The target was a mobile element protein from Pseudomonadota, possibly a single domain of it.

Target sequence: MDNATLIGIDLGKHTFHLHGQDSKGKAVFRKKLSRKQLIEFFSIFHACTIVMEACAGLHYMARKLATFGHMVNLISPQFVRPFVK

Starting antibody, heavy-chain and light-chain variable domains, each numbered sequentially: VH: DVQLQESGPSLVKPSQTLSLTCSVTGDSVSDHFWSWIRKFPGNRLEYMGYVFLDGDTYYNPSLKSRISITRDTSKNQYYLDLNSVTTEDTATYYCANGIPEYWGQGTLVTVSA VL: DIVLTQSPATLSVTPGNSVSLSCRASQSVKQVLHWYQQKSHESPRLLIKYTSERLSGIPSRFRGRGRGTRFRLSINSVETEDFGMYFCQQSLSSPITFGGGTKLEIK

Backbone model:
């Protein structure tokens, strides 16, 4: 997982689904984390690009993750699709 | 209320594997990040790596061919194995939680013939 | 690797006076810089994370500031319990690295 440079985050009902990719776009991990676990994961994970939904409940989370050094891109919910959902 | 305690040999011969145990109380090794950090003579600190709550690991690139961090959730312990040690691996070894916020007492390991 | 250079190596101070410890990074770490204290015969203790976030139980006389490549830890009105080693650490980029430390000692 340490070679991931881009992480897409999908919001599930009670969890966050992380999809990690390397610099070549190859999938390198998937994780299912609670809100607390998400914050902890990104508090130590090396700086990367995060792509997540632009909804009201996630603007605070995006700012939090940016304080950990990540580049957080918020995109329209209609353009964020879980690959296996 | 998290407590971490290192255990293992204080003396290891060159070329052997340094093996340490961290016993955790007050929290589960199935949660959080659990790391190993060492302090060399002369006050230089090195972050060796961590194991995440799902078993995935991060290793410092300078150590990645020699280091292994594992855990046993039934014993609430996690472990450091450092292969092929030299006298340059003499240090105080700490287990720690997260960034880290909580540190064990540390254990001095001397590598000597 | 990002190199963290702490200065001065040793800082002598009379209790009651204020001090400022410097940490300089070889390239930007944004605000992802942490400060630890280690007293004699003790384990390191995290004081401040992300430049300025004091951990619970850390006295308000400890303050961190900075951004990018230049960071400072201030200790207002140093107390006798504050003497020891201070280390900065970055976790923005792999590998995670520490500074060489500043020893705070009684003048």
């Amino acid at each position: 997982m340490d070679n991931a440079t881009l992480i897409g985050i999908d919001l599930g009902k009670h969890t966050f689904h992380l999809h990690g990719q390397d610099s070549k776009g190859k999938a390198v991990f998937r994780k299912k984390l609670s809100r607390k676990q998400l914050i902890e994961f990104f508090s130590i994970f090396h700086a990367c690009t995060i792509v997540m939904e632009a909804c009201a409940g996630l603007h605070y989370m995006a700012r939090k993750l940016a304080t950990f050094g990540h580049m957080v891109n918020l995109i329209s919910p209609q353009f964020v699709r879980p690959f296996v959902k | 209320d998290v407590q971490l305690q290192e255990s293992g040999p204080s003396l290891v011969k060159p070329s052997q594997t340094l093996s340490l145990t961290c016993s955790v109380t007050g929290d589960s090794v199935s949660d959080h990040f659990w790391s190993w950090i060492r302090k060399f003579p002369g006050n230089r600190l090195e972050y060796m790596g961590y194991v995440f709550l799902d078993g995935d690991t991060y290793y410092n690139p300078s150590l990645k061919s020699r280091i292994s961090i594992t855990r046993d959730t039934s014993k609430n312990q996690y472990y450091l194995d450092l292969n092929s040690v030299t006298t340059e691996d003499t240090a105080t070894y700490y287990c720690a939680n997260g960034i880290p916020e909580y540190w064990g007492q540390g254990t001095l390991v001397t590598v000597s013939a | 690797d990002i190199v963290l250079t702490q200065s001065p190596a040793t800082l002598s101070v009379t209790p009651g006076n204020s001090v400022s410890l410097s940490c300089r990074a070889s390239q930007s770490v944004k605000q992802v810089l942490h400060w630890y204290q280690q007293k004699s015969h003790e384990s390191p203790r995290l004081l401040i994370k992300y430049t300025s976030e004091r951990l619970s139980g850390i006295p308000s006389r400890f303050r961190g500031r900075g951004r990018g490549t230049r960071f400072r830890l201030s200790i207002n009105s140093v107390e006798t319990e504050d003497f020891g080693m201070y280390f900065c650490q970055q976790s923005l980029s792999s590998p995670i690295t520490f500074g060489g430390g500043t020893k705070l000692e009684i003048k």

The structures here were computed, and each effect on binding was inferred from those models and their interfaces; nothing was measured.

The first candidate carried the heavy-chain substitution F52→M. F52 sat in CDR-H2, where its ring lay against the target's K31, L33 and F41. Introduced into this binder, F52→M was predicted to be a neutral change for binding, so the parent sequence stayed as it was. In the model, M52 still rested on K31 and F41, and it exchanged L33 for M1. Heavy-chain L53 picked up L33, while light-chain K30 lost its packing against G69. Methionine is also large and hydrophobic, which probably explains why so little changed.

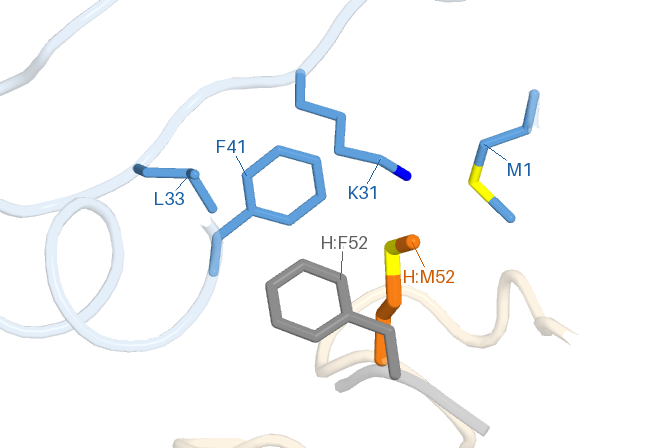
Heavy-chain F52→M, with the old side chain in gray, the new one in orange and target residues M1, K31, L33 and F41 in blue. These views use one predicted model apiece and draw its polar contacts as dashes; the description keeps to bonds found in a majority of the models.

The next candidate combined heavy-chain F52→R with light-chain I96→P. F52 made the contacts just described, and I96, in CDR-L3, had only a slight contact with the target's I44. Against the parent sequence, the double variant was predicted to tie on affinity, and neither substitution was kept. R52 held on to F41 alone, P96 touched I44 as lightly as I96 had, and heavy-chain F33 lost its contact with F41. The long arginine side chain may have filled enough of phenylalanine's space, but the pairing hides what each substitution did.

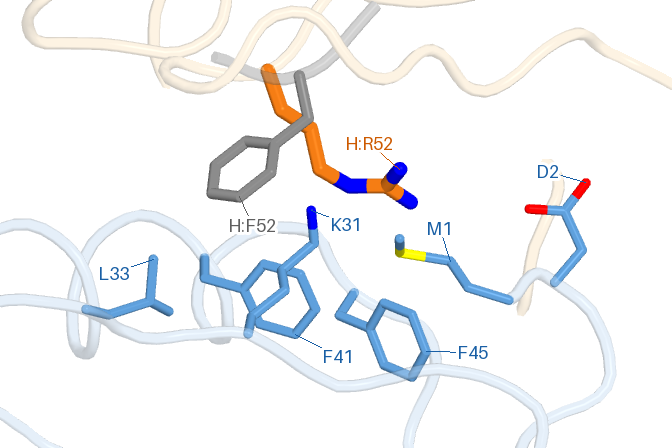
Heavy-chain F52→R, shown with target residues M1, D2, K31, L33, F41 and F45.

Another pair followed: heavy-chain F52→A and light-chain S91→Q. F52 again started out against K31, L33 and F41, while S91, in CDR-L3, grazed S43 and I44. Scoring this pair suggested poorer predicted binding to the target, and the parent sequence was unchanged. A52 was left with a marginal contact to M1. Q91 gained a side-chain hydrogen bond to the backbone of S43, and heavy-chain L53 moved onto L33, yet neither made up the difference. The likeliest reason is that alanine was too small to replace the lost hydrophobic surface, though the two substitutions were not tested apart.

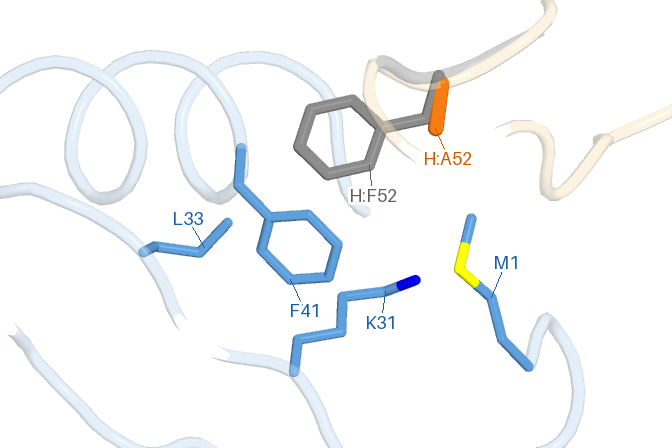
Heavy-chain F52→A, shown with target residues M1, K31, L33 and F41.

Heavy-chain Y50→M came next. Y50, also in CDR-H2, packed against the target's I44. Introduced into this binder, Y50→M was predicted to be a severe setback for binding, and the parent sequence kept its tyrosine. The model could not place M50 with any confidence, so its contacts are unknown. Since methionine is itself hydrophobic and fairly large, the loss hints that tyrosine's aromatic ring mattered here.

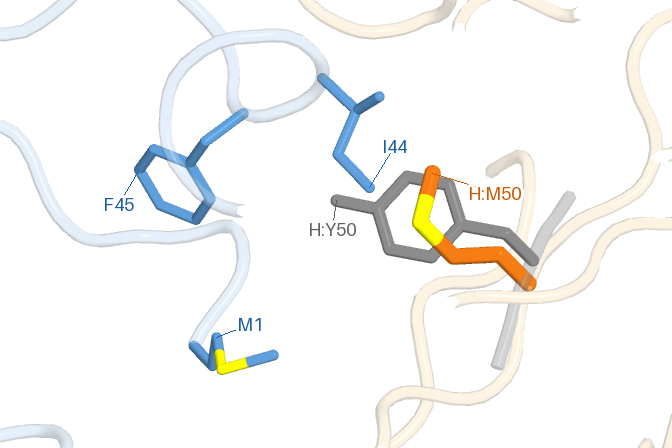
Heavy-chain Y50→M, shown with target residues M1, I44 and F45.

In the light chain, S94→Q was then tried. S94 sat in CDR-L3, where its short side chain only brushed the target's H46. Against the parent sequence, the S94→Q variant was predicted to win on affinity, and it became the new parent sequence. Q94 lay against H46 and its side chain formed a hydrogen bond to the backbone of I44, while light-chain I96 now packed against I44 as well. Glutamine is longer than serine and still polar, so it could probably reach partners that serine could not.

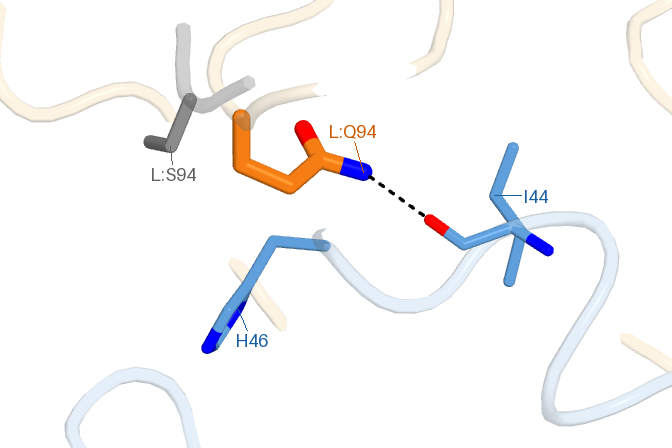
Light-chain S94→Q, shown with target residues I44 and H46.

With light-chain Q94 in place, the following candidate carried heavy-chain D56→I. D56, in CDR-H2, rested on M1 and formed a salt bridge with K31. Scoring D56→I suggested much poorer predicted binding to the target, and the parent sequence did not change. I56 still packed against both M1 and K31, but the salt bridge was gone. Contacts also disappeared between heavy-chain F52 and K31, heavy-chain Y58 and D2, and light-chain I96 and I44. The likely cause was charge: isoleucine cannot pair with a lysine as aspartate does.

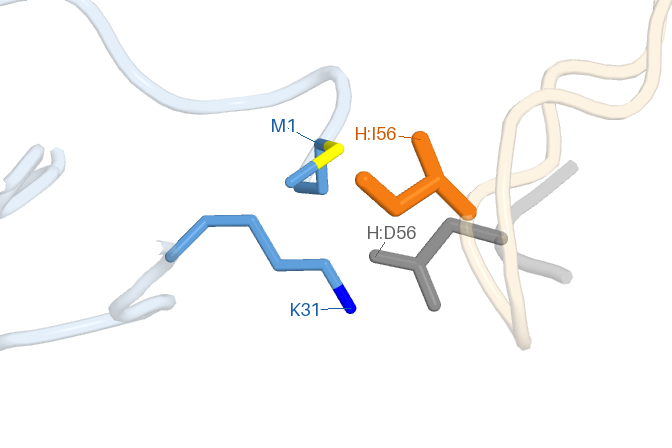
Heavy-chain D56→I, shown with target residues M1 and K31.

Two neighboring CDR-L3 residues changed together in the next candidate, light-chain L92→D and S93→V. L92 packed against the target's A47 and G69 and shared a backbone-to-backbone hydrogen bond with A47; S93 had a faint contact with H46. Introduced into this binder, the pair was predicted to be a severe setback for binding, and it was not carried forward. D92 kept the backbone bond but lost the packing, and V93 made no lasting contact. Putting a charge where a hydrophobic side chain had packed probably hurt, although the share owed to S93→V cannot be separated.

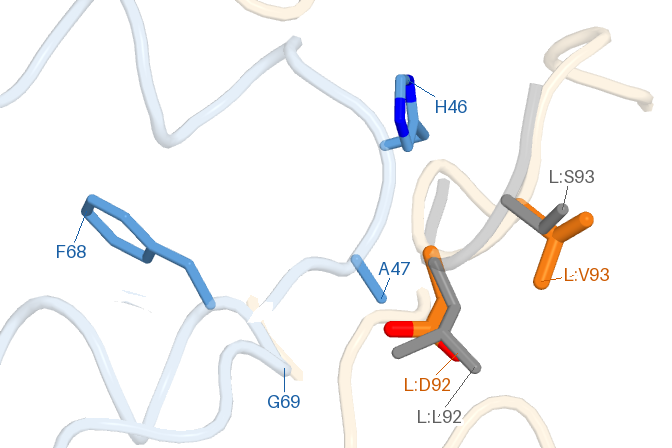
Light-chain L92→D and S93→V, shown with target residues H46, A47, F68 and G69.

Heavy-chain F33→P was tested next. F33 lay in CDR-H1, against the target's E40 and I44. Against the parent sequence, the F33→P variant was predicted to win on affinity, and P33 joined Q94 in the new parent sequence. P33 rested on the same two residues, E40 and I44, while light-chain I96 lost its packing against I44. These contacts do not explain the gain.

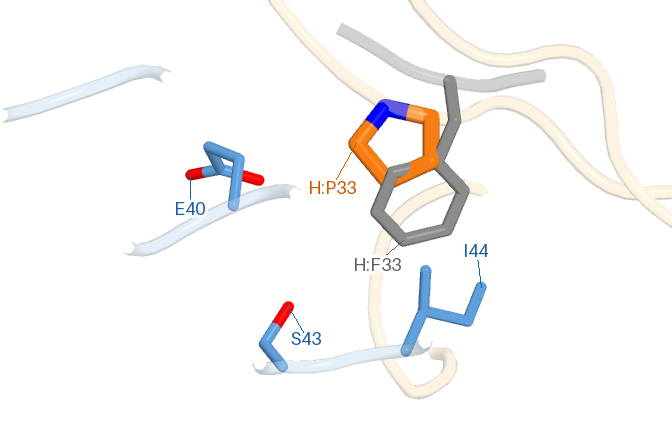
Heavy-chain F33→P, shown with target residues E40, S43 and I44.

Light-chain S93→N was the next substitution. S93, in CDR-L3, had no more than a light contact with H46. Scoring S93→N suggested unchanged predicted binding to the target, so serine stayed. N93 made similarly light contacts, now with both H46 and A47. The side chain was perhaps too marginal to the interface for a change from one small polar residue to another to matter.

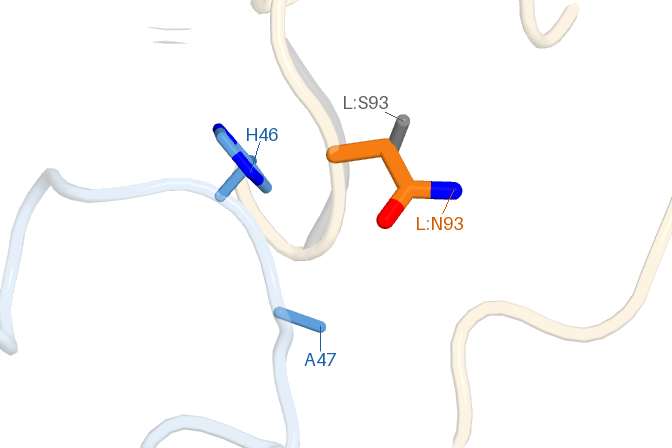
Light-chain S93→N, shown with target residues H46 and A47.

The candidate after that carried heavy-chain F52→Y. F52 still packed against K31, L33 and F41 from CDR-H2. Introduced into this binder, F52→Y was predicted to be a neutral change for binding, and the parent sequence kept phenylalanine. Y52 covered the same three residues. Elsewhere, heavy-chain Y50 reached M1, heavy-chain I99 reached S43 and light-chain V32 reached F68, with no predicted benefit. Tyrosine keeps the aromatic ring and adds only a hydroxyl, which fits the small effect.

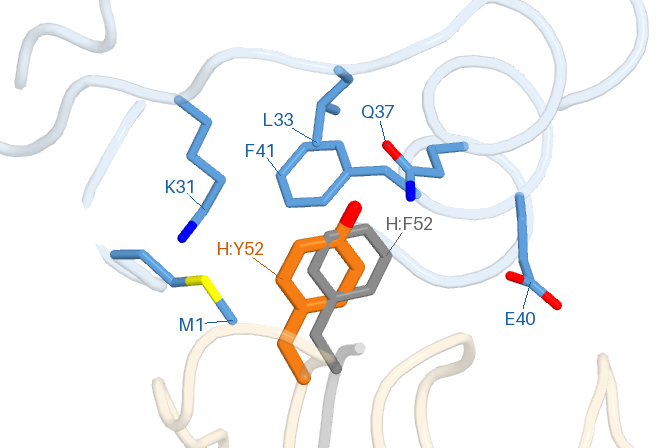
Heavy-chain F52→Y, shown with target residues M1, K31, L33, Q37, E40 and F41.

Heavy-chain H32→N followed. H32, in CDR-H1, packed against the target's E40 and formed a hydrogen bond with it. Against the parent sequence, the H32→N variant was predicted to tie on affinity, and histidine was retained. N32 still lay against E40 but lost the hydrogen bond. Meanwhile heavy-chain D27 formed a salt bridge with the target's K36, heavy-chain I99 packed against S43, and light-chain I96 packed against I44. Those gains may have offset the lost bond.

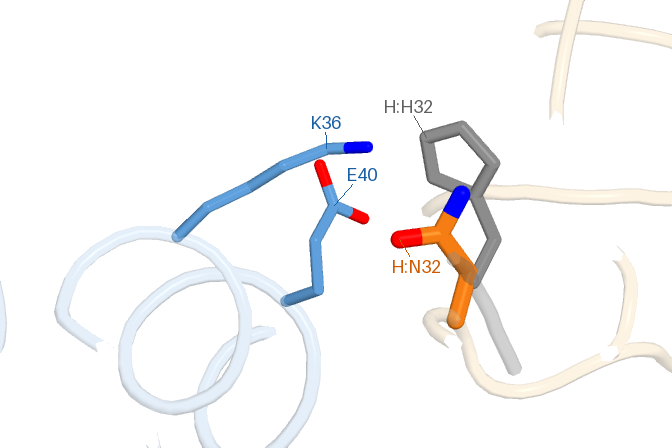
Heavy-chain H32→N, shown with target residues K36 and E40.

Next came light-chain K30→A. K30, in CDR-L1, packed against the target's G69, and its side chain formed a hydrogen bond to that residue's backbone. Scoring K30→A suggested poorer predicted binding to the target, and lysine stayed in the parent sequence. A30 had no lasting contact with the target. Alanine's short, nonpolar side chain cannot form such a hydrogen bond, which probably accounts for the loss.

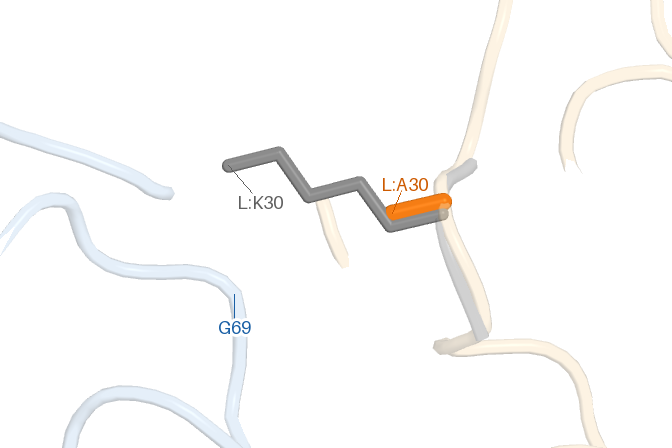
Light-chain K30→A, shown with target residue G69.

Heavy-chain Y58→G was then examined. Y58 sat in CDR-H2 and packed against the target's D2. Introduced into this binder, Y58→G was predicted to be a setback for binding, and the parent sequence was unchanged. G58 made no lasting contact. Heavy-chain Y50 gained packing against M1, but light-chain Q94 lost its hydrogen bond to the backbone of I44. Glycine has no side chain with which to engage D2, a plausible reason for the drop.

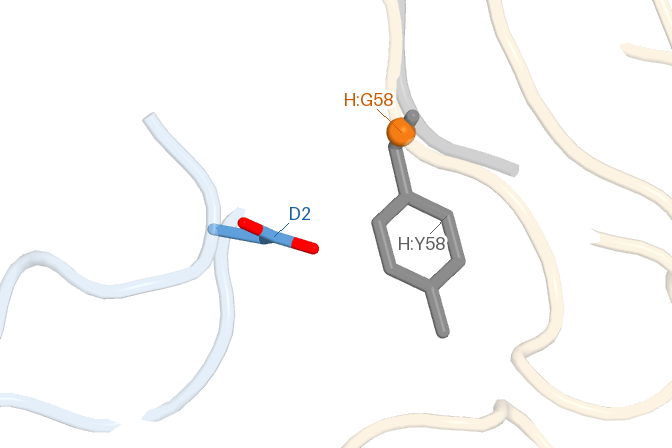
Heavy-chain Y58→G, shown with target residue D2.

The next candidate paired heavy-chain D31→Q with heavy-chain D56→L. D31, in CDR-H1, lightly touched E40; D56 packed against M1 and held its salt bridge with K31. Against the parent sequence, the double variant was predicted to lose on affinity, and both aspartates were kept. Q31 grazed Q37 instead, while L56 packed against M1 and F41 without the salt bridge. Heavy-chain F52 shifted from K31 and L33 to E40, and heavy-chain Y58 lost D2. Losing the negative charge opposite K31 again looked costly, as with D56→I, though D31→Q may have contributed.

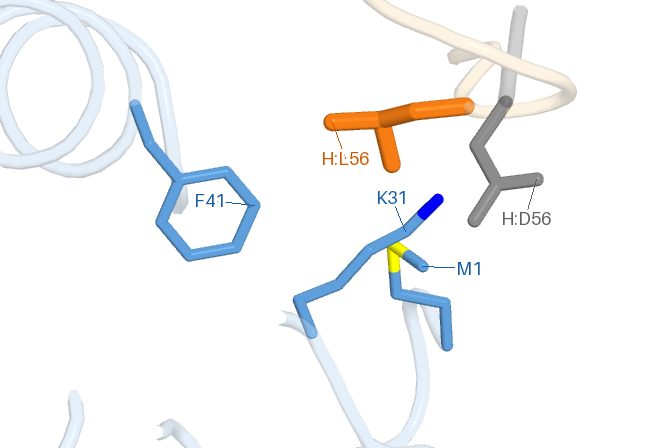
Heavy-chain D56→L, shown with target residues M1, K31 and F41.

Heavy-chain Y50→S was next in line. Y50 still packed against I44 from CDR-H2. Scoring Y50→S suggested much poorer predicted binding to the target, and tyrosine remained. S50 barely reached I44. Heavy-chain F52 left K31 and L33 for M1 and I44, and heavy-chain I99 gained S43. Serine is small and lacks an aromatic ring, so it probably could not do tyrosine's job.

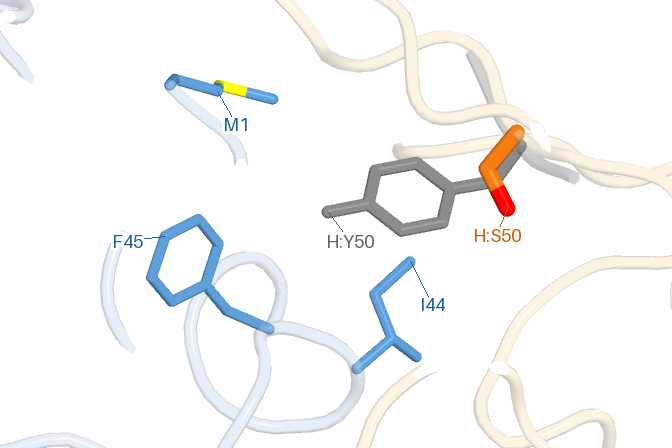
Heavy-chain Y50→S, shown with target residues M1, I44 and F45.

Another double candidate combined heavy-chain P33→L and S35→R, both in CDR-H1. P33 packed against E40 and I44, and S35 had a slight contact with I44. Introduced into this binder, the pair was predicted to be a severe setback for binding, and P33 and S35 both stayed. L33 kept I44 and gained a hydrogen bond from its own backbone to E40, and R35 packed against I44. The contacts therefore look no poorer and do not explain the loss. Placing a bulky, charged arginine beside a hydrophobic residue is one possible cause, but the two substitutions were not separated.

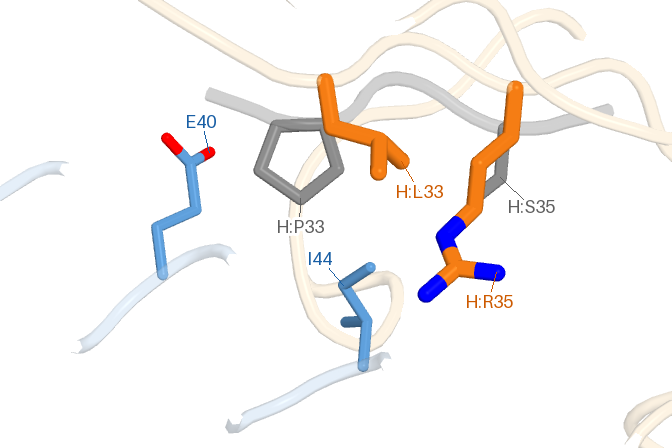
Heavy-chain P33→L and S35→R, shown with target residues E40 and I44.

Heavy-chain Y50→D came after it, again replacing the tyrosine that packed against I44. Against the parent sequence, the Y50→D variant was predicted to lose heavily on affinity, and it was set aside. D50 had only a weak contact with I44. Heavy-chain F52 again moved from K31 and L33 to M1 and I44, light-chain K30 lost its packing against G69, and light-chain Q94 gained a hydrogen bond to H46. Aspartate lacks an aromatic ring and puts a charge beside a hydrophobic residue, a likely double handicap.

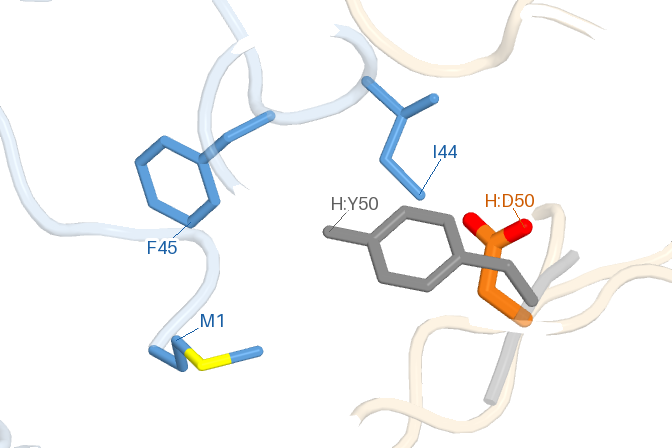
Heavy-chain Y50→D, shown with target residues M1, I44 and F45.

The next candidate joined heavy-chain Y58→S with heavy-chain I99→T. Y58 packed against D2 from CDR-H2, and I99, in CDR-H3, lightly touched S43. Scoring the pair suggested better predicted binding to the target, and both substitutions entered the parent sequence. S58 formed a hydrogen bond with D2, the backbone of heavy-chain Y59 formed another, and heavy-chain Y50 packed against M1. T99 made a slight contact with I44. Light-chain K30 lost its packing against G69, and light-chain Q94 lost its bond to the backbone of I44. Serine's small polar side chain may suit the charged D2, but I99→T could share the credit.

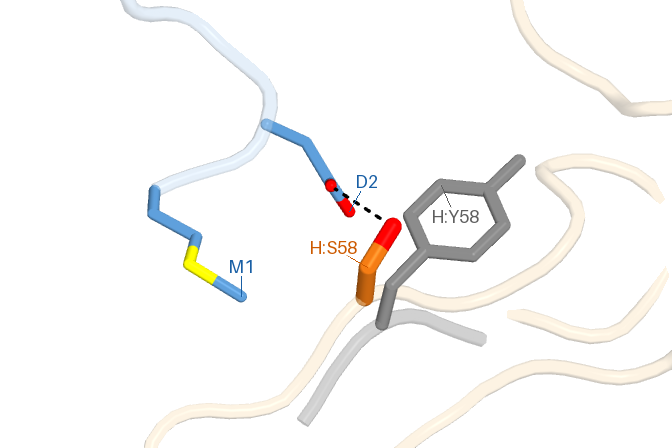
Heavy-chain Y58→S, shown with target residues M1 and D2.

That was the last candidate, and its sequence was the best overall. It carried heavy-chain F33→P, Y58→S and I99→T and light-chain S94→Q, and was predicted to bind far better than the starting antibody.

Final antibody, heavy-chain and light-chain variable domains: VH: DVQLQESGPSLVKPSQTLSLTCSVTGDSVSDHPWSWIRKFPGNRLEYMGYVFLDGDTSYNPSLKSRISITRDTSKNQYYLDLNSVTTEDTATYYCANGTPEYWGQGTLVTVSA VL: DIVLTQSPATLSVTPGNSVSLSCRASQSVKQVLHWYQQKSHESPRLLIKYTSERLSGIPSRFRGRGRGTRFRLSINSVETEDFGMYFCQQSLSQPITFGGGTKLEIK

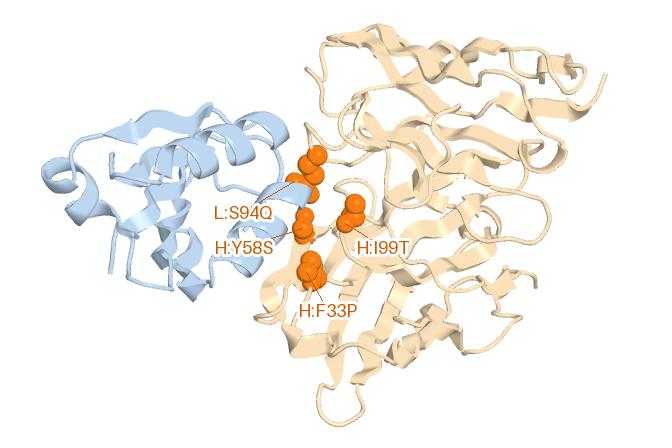
The whole final complex, with the target in pale blue, the binder in pale orange and the side chains that differ from the start as orange spheres.

Taken together, the predictions favored a binder that matched this target's mix of hydrophobic and charged surface. Heavy-chain position 50 was the least forgiving: tyrosine beside I44 was favored, and methionine, serine and aspartate each brought a large predicted loss. Position 52 called for a sizable side chain over K31 and F41. Phenylalanine, methionine and tyrosine ranked alike, arginine was tolerated alongside a second change, and alanine fared worse, also in a pair.

Position 56 favored aspartate, whose charge answered K31; isoleucine did much worse, and leucine did worse in a pair. At position 58, facing D2, glycine was disfavored, while serine did well together with I99→T. Proline was favored over phenylalanine at position 33, for reasons the contacts did not reveal. At position 32, asparagine served about as well as histidine.

In the light chain, the predictions favored glutamine at position 94, whose modelled partners shifted from I44 and H46 to D2 in the final complex, and lysine at position 30, bonded to the backbone of G69. Keeping leucine at 92 looked prudent, though its replacement was tested only in a pair. Position 93 accepted serine or asparagine. The changes to avoid were those that removed the tyrosine at heavy-chain 50, the negative charge facing K31, or the side chains reaching D2 and G69.